User: A phenylalanine on a loop of riboflavin kinase marks a site that also takes in strands and helices. What does this target want from a minibinder?

Target: MSDTFEILNRRLKTSPFMVQGEVVKGFGRGSKELGIPTANFPEIVVKDIPSELSAGVYYGWSRVDNGEIYKMVLSIGWNPFYKNEKKSMETHILHEFDSDFYGSTLRIVMTGYIRPELNFGSLTELVDAIKNDIAIAQSSLEKSDHISHRFLEFIQKEI

Starting binder: SWKDIDLHELSESEYRDVLEEVRKDLMKIVRKQGGPPLFPFAMHNLSPNILKQFAFRVRQKRARQ

Predicted complex (target, then binder):
């Protein structure tokens, strides 16, 4: 494990990051029809992300509106189709919803870091990496230490 | 050739078609491996060369229209 990996995980464990915002469409109109929908935050929310949250893959907890709390995997990355470097956040909630939830309020708590952004040369390598990311997230969240009362209040509060 | 494609010059509709082509191919791999469908973070983690190859495919399909 790299020094960066250890630093980010230690920091997230002692001071997890909380993000709230409206769910907007991320990639493509057909994400629900073609798989589990991703949840994306508006650019104005993404711009407020602390700089210490570098591009990479993270894990934690998520909640849509006042629904159930689910595990999630989150990618912070750079959109390769824009000349200007624009960060984006793409949340993969580890639950199959019956419908999309654009316009809903998404709350997330990031509790750990998995890996930096990588530049895969094949789709098979990417699929394998994502499956591994999910396995790490599931294992880590099942073993999770107590998070602070503030973060529990944030995610458990009715809105 | 796909190597000549500039990803920054794709139209919005071409960009959406690239995303859809990537997603379709990813889901084929997921289905063959068995297990639940996954939505990978494809745009953040694929090399530009792979994305250019998908963009080339999209343009070829449009040329056949």
């Amino acid at each position: 494990m790299s020094d960066t990996f250890e630093i980010l995980n230690r920091r997230l464990k002692t001071s997890p990051f909380m993000v709230q915002g409206e769910v907007v469409k991320g990639f493509g109109r057909g994400s629900k029809e073609l798989g589990i929908p991703t949840a994306n935050f508006p650019e104005i929310v993404v711009k407020d992300i602390p700089s210490e949250l570098s591009a990479g893959v993270y894990y934690g907890w998520s909640r849509v509106d006042n629904g159930e709390i689910y595990k999630m995997v989150l990618s912070i990355g750079w959109n390769p189709f824009y000349k200007n470097e624009k960060k984006s956040m793409e949340t993969h909630i580890l639950h199959e919803f019956d419908s999309d939830f654009y316009g809903s309020t998404l709350r997330i708590v990031m509790t750990g870091y998995i890996r930096p952004e990588l530049n895969f040369g094949s789709l098979t390598e990417l699929v394998d990496a994502i499956k591994n990311d999910i396995a790490i997230a599931q294992s880590s969240l099942e073993k999770s230490d107590h998070i602070s009362h503030r973060f529990l209040e944030f995610i458990q509060k009715e809105i | 050739s796909w190597k000549d494609i500039d990803l920054h010059e794709l139209s919005e509709s071409e960009y959406r078609d690239v995303l859809e082509e990537v997603r379709k191919d990813l889901m084929k791999i997921v289905r063959k491996q068995g297990g639940p469908p996954l939505f990978p973070f494809a745009m953040h983690n694929l090399s530009p060369n792979i994305l250019k190859q998908f963009a080339f495919r999209v343009r070829q399909k449009r040329a056949r229209q």

Model: Every structure and outcome here is predicted by computation, not measured. Each trial is compared with the incumbent, the best design so far.

User: The first trial is D25L+L38I+L46D. Binder Asp25 touches target Leu123, Leu38 grazes target Ile134, and loop residue Leu46 rests against target Leu123 and Leu126. Would this mature affinity?

Model: No, it erodes predicted affinity. The pose shifts, with Leu25 still on target Leu123 and Ile38 reaching target Val127, Ile130 and Lys131. Asp46 forms a salt bridge with target Arg115 and bonds to nearby backbone. These polar gains may not repay the lost leucine packing, though no replacement is isolated.

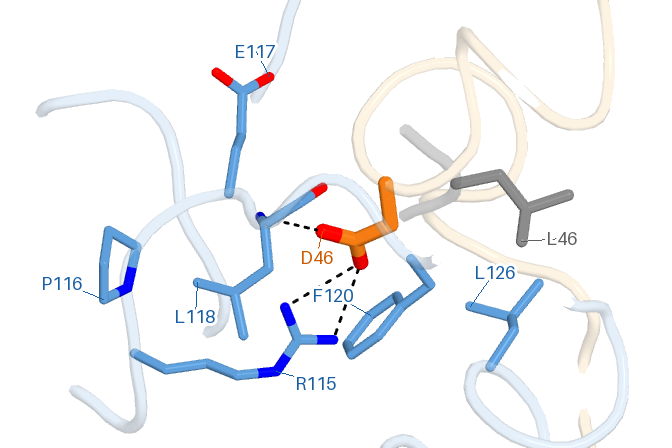
L46D near target Arg115 and Leu126, with the old binder laid onto the new pose, the old side chain gray, the new orange and target residues blue. In every panel, a dashed line is a polar contact in that particular model; the text counts only contacts that most of the models share.

User: Binder loop residue His8 bonds to the backbone of target Pro80 and touches Phe81, Tyr82 and Lys83. Which way does H8R shift affinity?

Model: Neither way; predicted affinity is unchanged. Arg8 trades the backbone bond for a salt bridge with target Glu85, plausibly an even exchange.

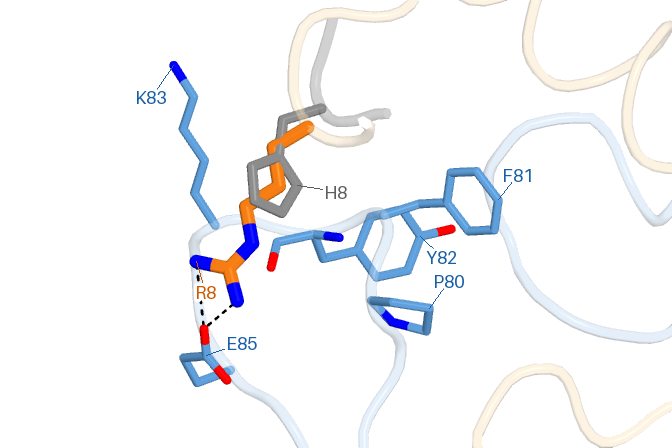
H8R beside target Phe81, Tyr82, Lys83 and Glu85.

User: In the first two helices, Glu20 grazes target Leu34, Gln33 bonds to target Asp128, and Met43 touches target Phe81. Would E20R+Q33H+M43V bind better or worse?

Model: About the same, as modelled. Arg20 sits near the like charge of target Arg29, while His33 and Val43 find no lasting partner. New contacts from binder Pro36 may compensate.

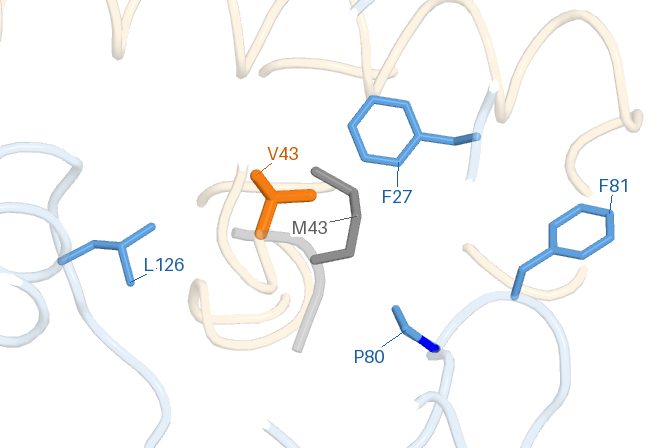
M43V with target Phe27, Pro80, Phe81 and Leu126.

User: Phe41, in the binder's second helix, lies against target strand residues Val73, Leu74, Ser75 and His92, plus Ile130. F41W: good idea or bad?

Model: Neither, really; predicted binding holds steady. Trp41 keeps target Val73, Ser75 and Ile130 and adds Glu90, so this surface seems to accept a larger ring without rewarding it.

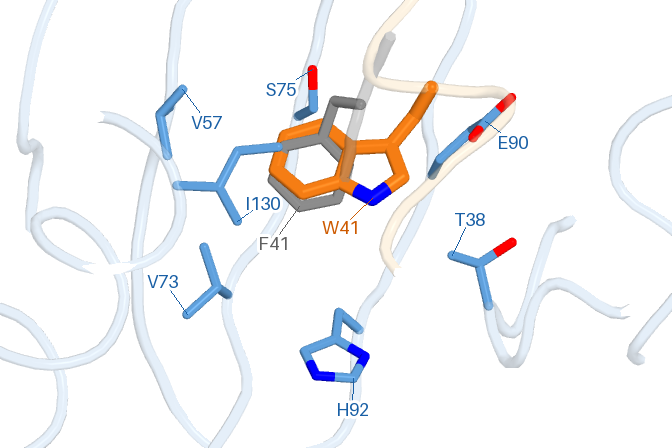
F41W among target Val73, Ser75, Glu90 and Ile130.

User: In the same helix, Pro37 brushes target Ile36 and Phe39 touches target Phe27. Would P37Y+F39I count as affinity-maturing?

Model: Yes, predicted affinity improves, and this becomes the incumbent. The pose shifts, Tyr37 lies against target His92 and Glu96, and Ile39 has no stable contact. Tyrosine's longer reach may help, but this trial cannot separate the pair.

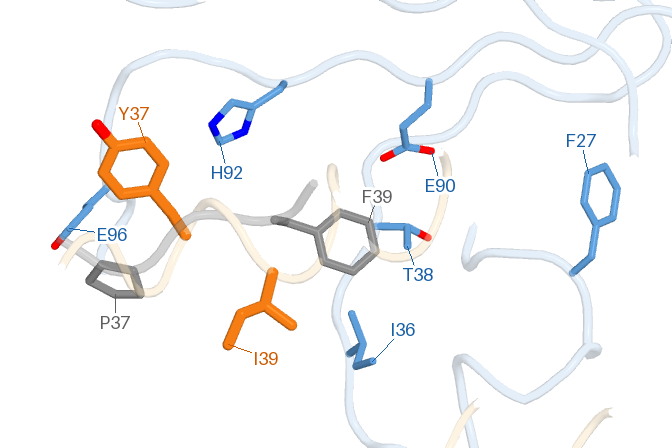
P37Y+F39I with target Phe27, Ile36, His92 and Glu96.

User: In the third helix, Asn49 hydrogen-bonds to target Asn119 and Phe54 touches target Leu123. Where does N49H+F54V move affinity?

Model: It is expected to stay put. His49 keeps a backbone bond to target Asn119 and meets Gly121, while Val54 loses contact. Other binder residues still cover target Leu123, perhaps making the ring dispensable.

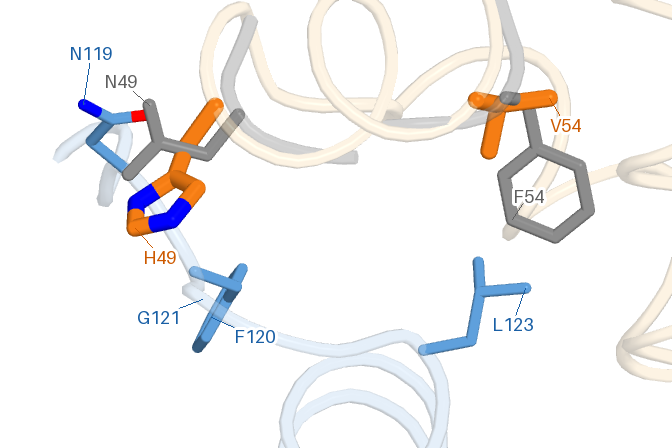
N49H+F54V beside target Asn119, Gly121 and Leu123.

User: Loop residue Leu10 grazes target Phe81. In the first helix, Glu20 has no lasting partner and Ile29 touches target Leu123 and Val127. Is L10R+E20Y+I29M better or worse than the incumbent?

Model: Far worse, by prediction. Arg10 remains marginal, Tyr20 meets target Arg29, Glu33 and Leu34, and Met29 adds target Thr124. However, the pose shifts and binder Phe41 loses target Leu74 and Ile130, suggesting that the new contacts come at the expense of central packing.

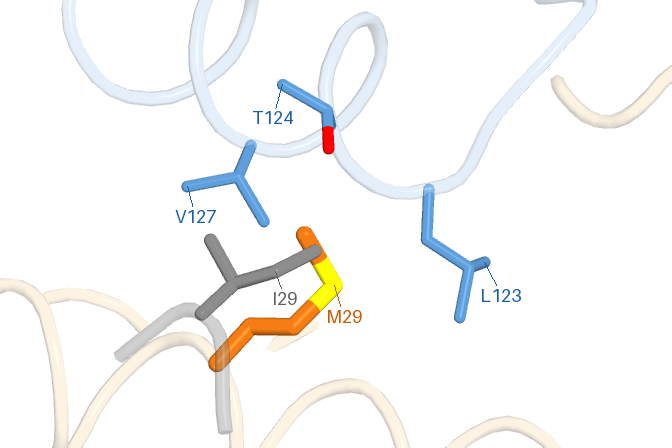
I29M against target Leu123, Thr124 and Val127.

User: Binder loop residue Ser47 bonds to the backbone of target Phe120, and both it and neighboring Pro48 touch target Asn119. Is S47L+P48H a good idea?

Model: A bad one; predicted binding drops sharply. Leu47 touches target Asn119 and Phe120 but has no hydroxyl to make the bond. His48 meets target Pro80, and binder Asn49 loses its backbone bond to target Asn119. The small polar residue and rigid proline probably shape this turn together.

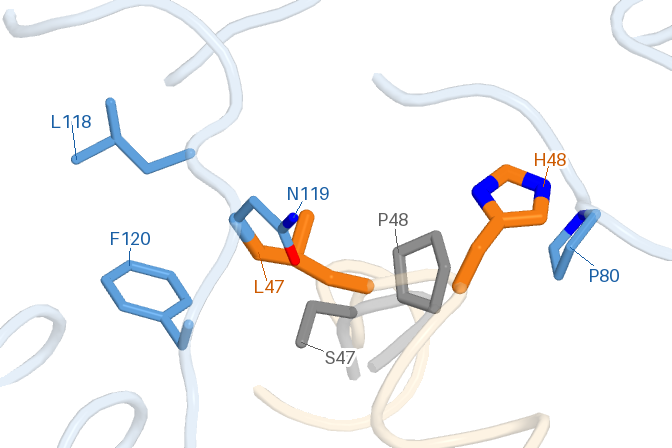
S47L+P48H near target Pro80, Asn119 and Phe120.

User: His44, in the second helix, touches target Thr38 and Glu90. Does H44R mature affinity?

Model: No, computed affinity stays flat. Arg44 forms a salt bridge with target Glu90 and adds Ile36 and His92, but binder Phe41 loses target Leu74 and Ser75, which may cancel the gain.

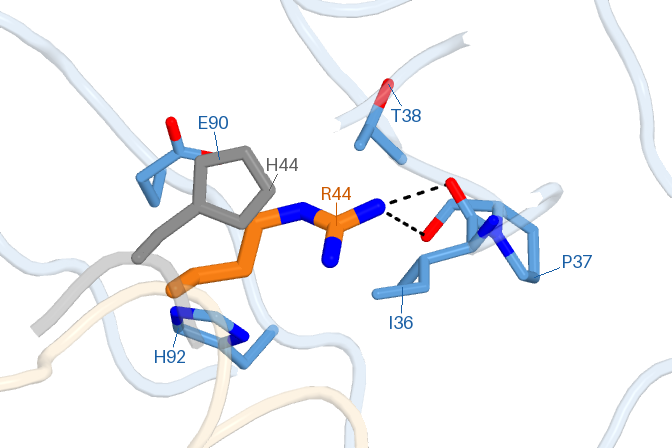
H44R with target Ile36, Thr38, Glu90 and His92.

User: R23F+A42I+P48N alters all three helices. Arg23 grazes target Leu34, Ala42 skims target Leu126 and Ile130, and Pro48 touches target Asn119. Which direction does affinity go?

Model: Steeply downward, in the prediction. Phe23 has no stable partner, Asn48 only brushes target Pro80, and Ile42 presses against target Val127 and Ile130. The pose shifts and binder Phe41 loses strand contacts. Added bulk at 42 could be displacing the helix, though losing the proline may also matter.

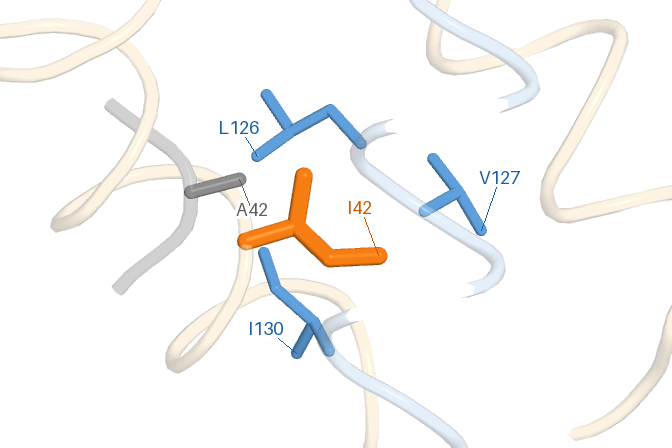
A42I facing target Leu126, Val127 and Ile130.

User: Gly35, in the loop after the binder's first helix, makes no lasting contact. Would G35D bind better or worse?

Model: Better, as modelled, so it joins the incumbent. Asp35 has no stable contact either, so its own contacts don't explain the result. Elsewhere, binder Tyr15 gains target Asn79 and Tyr82. Replacing a flexible glycine might steady the loop.

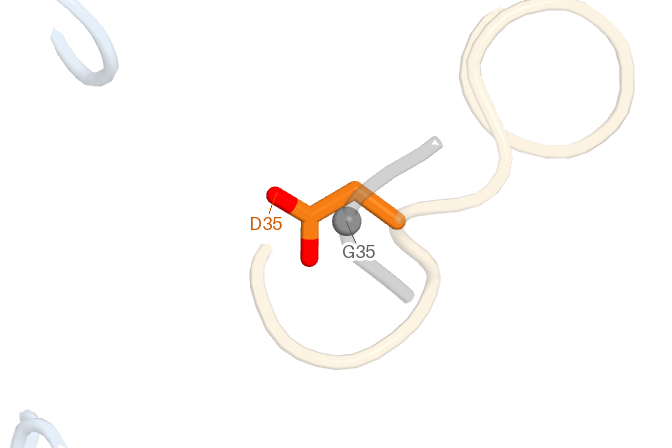
G35D, with no target residue close enough to be drawn.

User: Tyr15, in the first helix, now bonds to target Asn79 and touches Phe81 and Tyr82. Y15K: good or bad for binding?

Model: Neither; expected binding holds steady. Lys15 loses the bond but keeps both aromatic neighbors, presumably through its long hydrocarbon stem.

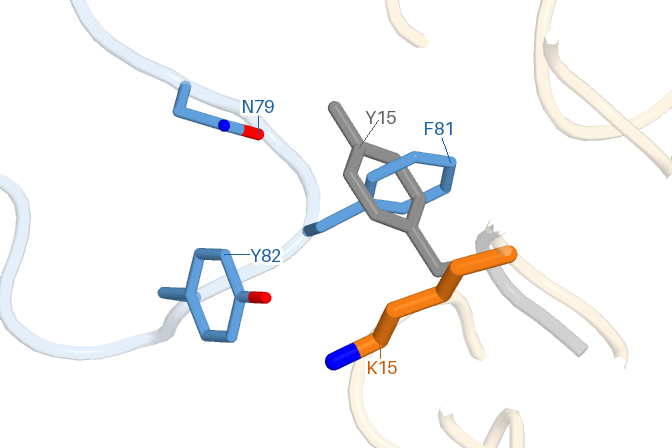
Y15K beside target Asn79, Phe81 and Tyr82.

User: Binder Tyr37 currently touches target Ile36 and Glu96. Would reverting it with Y37P mature affinity?

Model: No, it erodes predicted affinity. Pro37 scarcely reaches target Glu96. This single replacement shows that tyrosine is preferred here, probably because it covers surface that proline cannot.

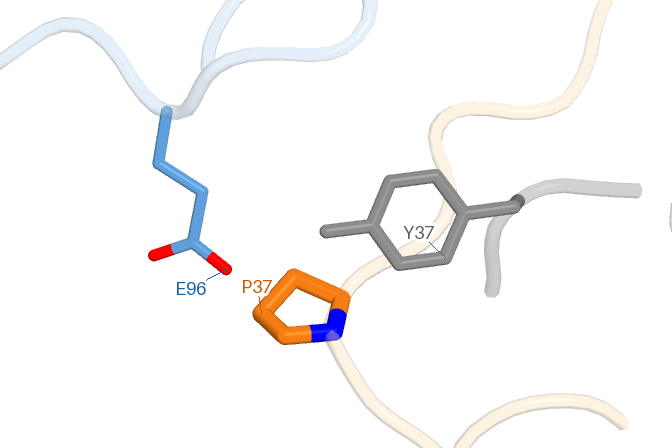
Y37P near target Glu96, with the old binder laid onto the new pose.

User: Binder Ile39 now rests on target Leu34. Which way does I39F shift affinity?

Model: Neither way, by prediction. Phe39 keeps target Leu34 and adds Gly30. Either hydrophobic residue seems to serve, which points to Tyr37 as the useful half of the earlier pair.

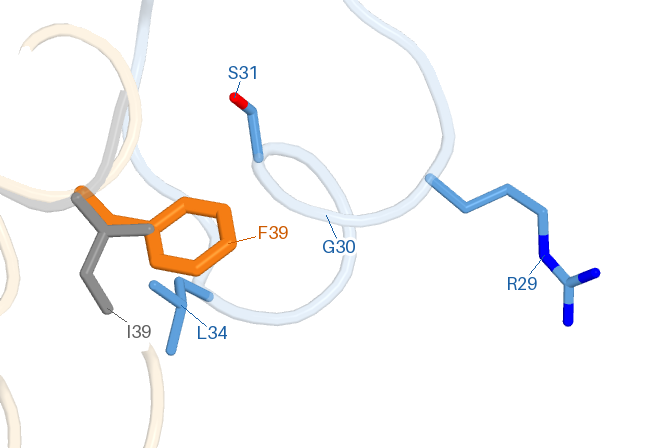
I39F beside target Gly30 and Leu34.

User: Binder His8 bonds to target Pro80 and touches Lys83, Ile39 meets target Leu34, and Ala42 skims target Leu126 and Ile130. Would H8R+I39F+A42I bind better or worse?

Model: Worse than the incumbent, as computed. Arg8 keeps only target Lys83, Phe39 loses contact, and Ile42 lodges against target Leu126, Val127 and Ile130. The first two replacements are neutral in their own trials, so suspicion falls on crowding at 42, although A42I is never tried alone.

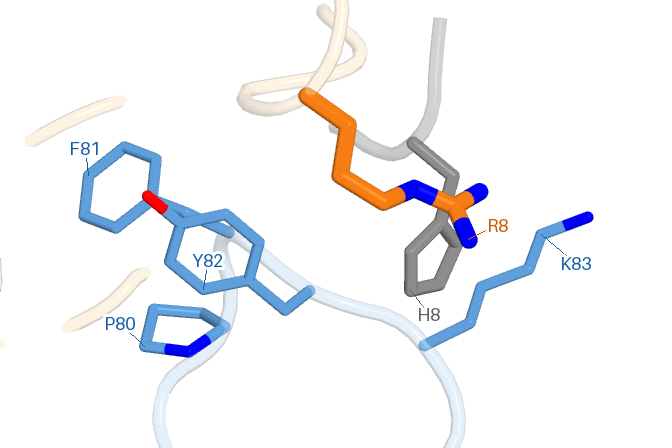
H8R with target Pro80, Phe81, Tyr82 and Lys83.

User: Binder Tyr15 engages target Asn79, Phe81 and Tyr82, and Ile39 meets target Leu34. Binder His44 bonds to target Ser75 and Ser88 and touches Met89 and Glu90. Y15K+I39F+H44A: good idea or bad?

Model: Good idea; predicted affinity rises, and all three carry forward. Lys15 keeps target Phe81 and Tyr82, Phe39 keeps target Leu34, and Ala44 touches only target Glu90. Y15K and I39F are each neutral alone, so H44A or the combination is the likely cause. A small, helix-favoring alanine may fit the strands without the cost of burying polar atoms.

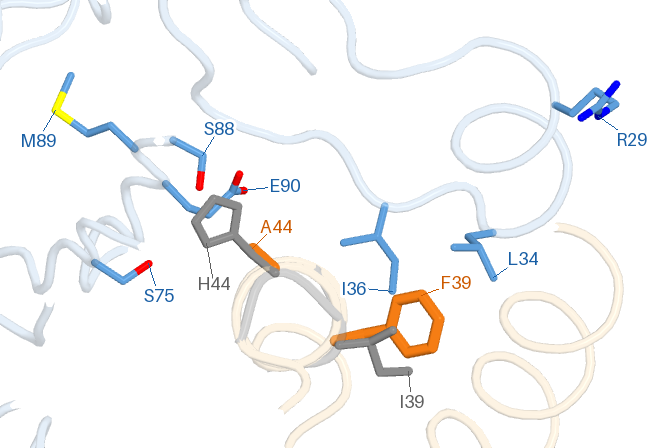
H44A and I39F with target Leu34, Ser75, Ser88 and Glu90.

User: In the third helix, Pro48 touches target Asn119 and Gln53 bonds to the backbone of target Gly121. Is P48H+Q53L affinity-maturing?

Model: No, modelled affinity falls. His48 meets target Pro80 and makes a backbone bond to target Asn119, while Leu53 only grazes target Gly121. Losing the proline's rigidity, the glutamine's bond or both could be responsible.

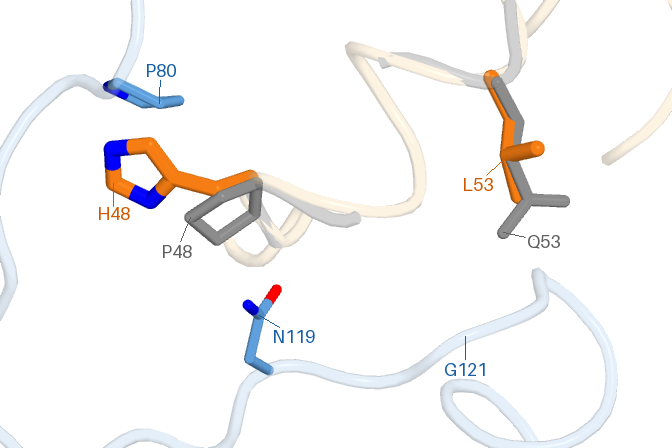
P48H+Q53L near target Pro80, Asn119 and Gly121.

User: In the first helix, Glu12 bonds to target Tyr82 and Gln33 to target Lys131. In the third, Leu51 touches target Pro80 and Phe81. Where does E12L+Q33S+L51V send affinity?

Model: In neither direction, by prediction. Leu12 loses contact, Ser33 just brushes target Lys131, and Val51 retains target Phe81. The two lost bonds may be worth little because water can replace them.

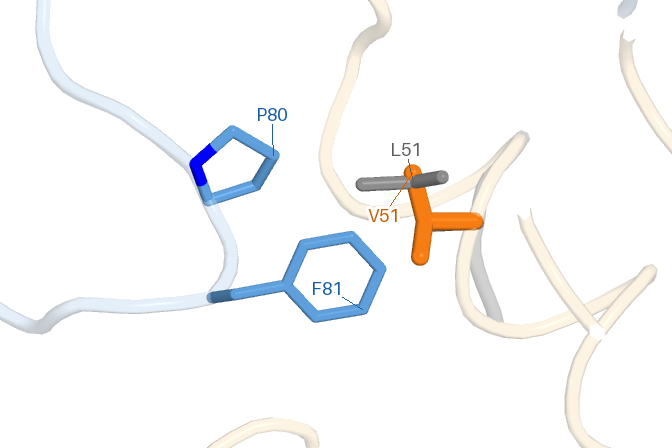
L51V beside target Pro80 and Phe81.

User: Binder Lys15 lies along target Phe81 and Tyr82, and Gln53 bonds to target Gly121. Would K15Y+Q53L bind better or worse?

Model: Worse, as predicted. Tyr15 touches only target Phe81, and Leu53 again cannot bond to target Gly121. Tyrosine and lysine rank alike in the earlier single replacement, so Q53L is the likelier cause, though it is not isolated.

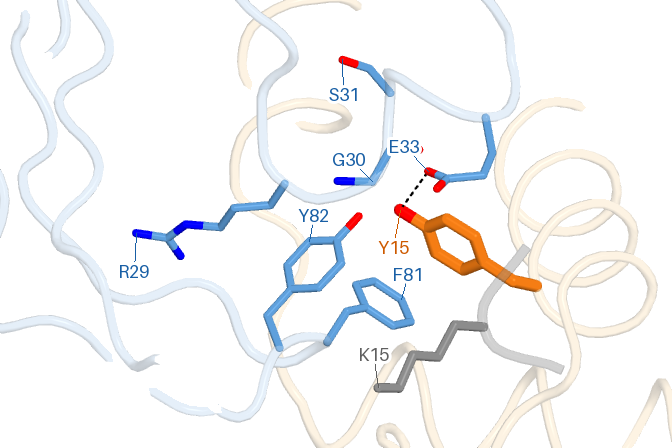
K15Y with target Arg29, Glu33, Phe81 and Tyr82.

User: Which design is best overall, and what does this target want?

Model: The best carries Y15K+G35D+P37Y+H44A, with Phe39 restored. It is predicted to bind far better than the start, with a confidently modelled interface.

Final binder: SWKDIDLHELSESEKRDVLEEVRKDLMKIVRKQGDPYLFPFAMANLSPNILKQFAFRVRQKRARQ

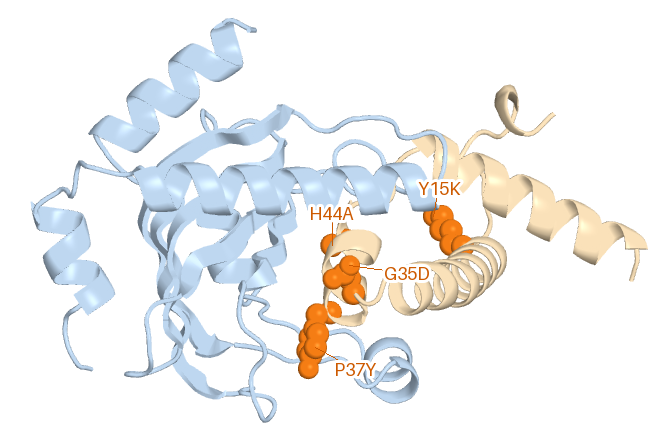
The final complex, with the target pale blue, the binder pale orange and side chains that differ from the start as orange spheres.

The predictions favor hydrophobic cover on three surfaces. An aromatic residue at binder position 41 lies across the target strands around Val73 and His92. Binder Leu7, Leu10, Val18, Leu19 and Leu51 surround target Phe81, joined by lysine or tyrosine at 15. Binder Val22, Leu26, Ile29 and Ile50 cover target Leu123.

Around these, they favor tyrosine over proline at binder position 37, aspartate over glycine at 35 and, in the combination tried, alanine at 44. Position 39 accepts isoleucine or phenylalanine. They also favor keeping binder Ser47 and Gln53, whose polar side chains bond to the backbone of target Phe120 and Gly121, along with binder Pro48.

On the evidence of combined replacements, avoid bulk at 42, leucine at 47 or 53, and loss of the proline at 48. An added salt bridge or contact brings no assured gain in the predictions, especially when binder Phe41 loses part of its footing on the strands.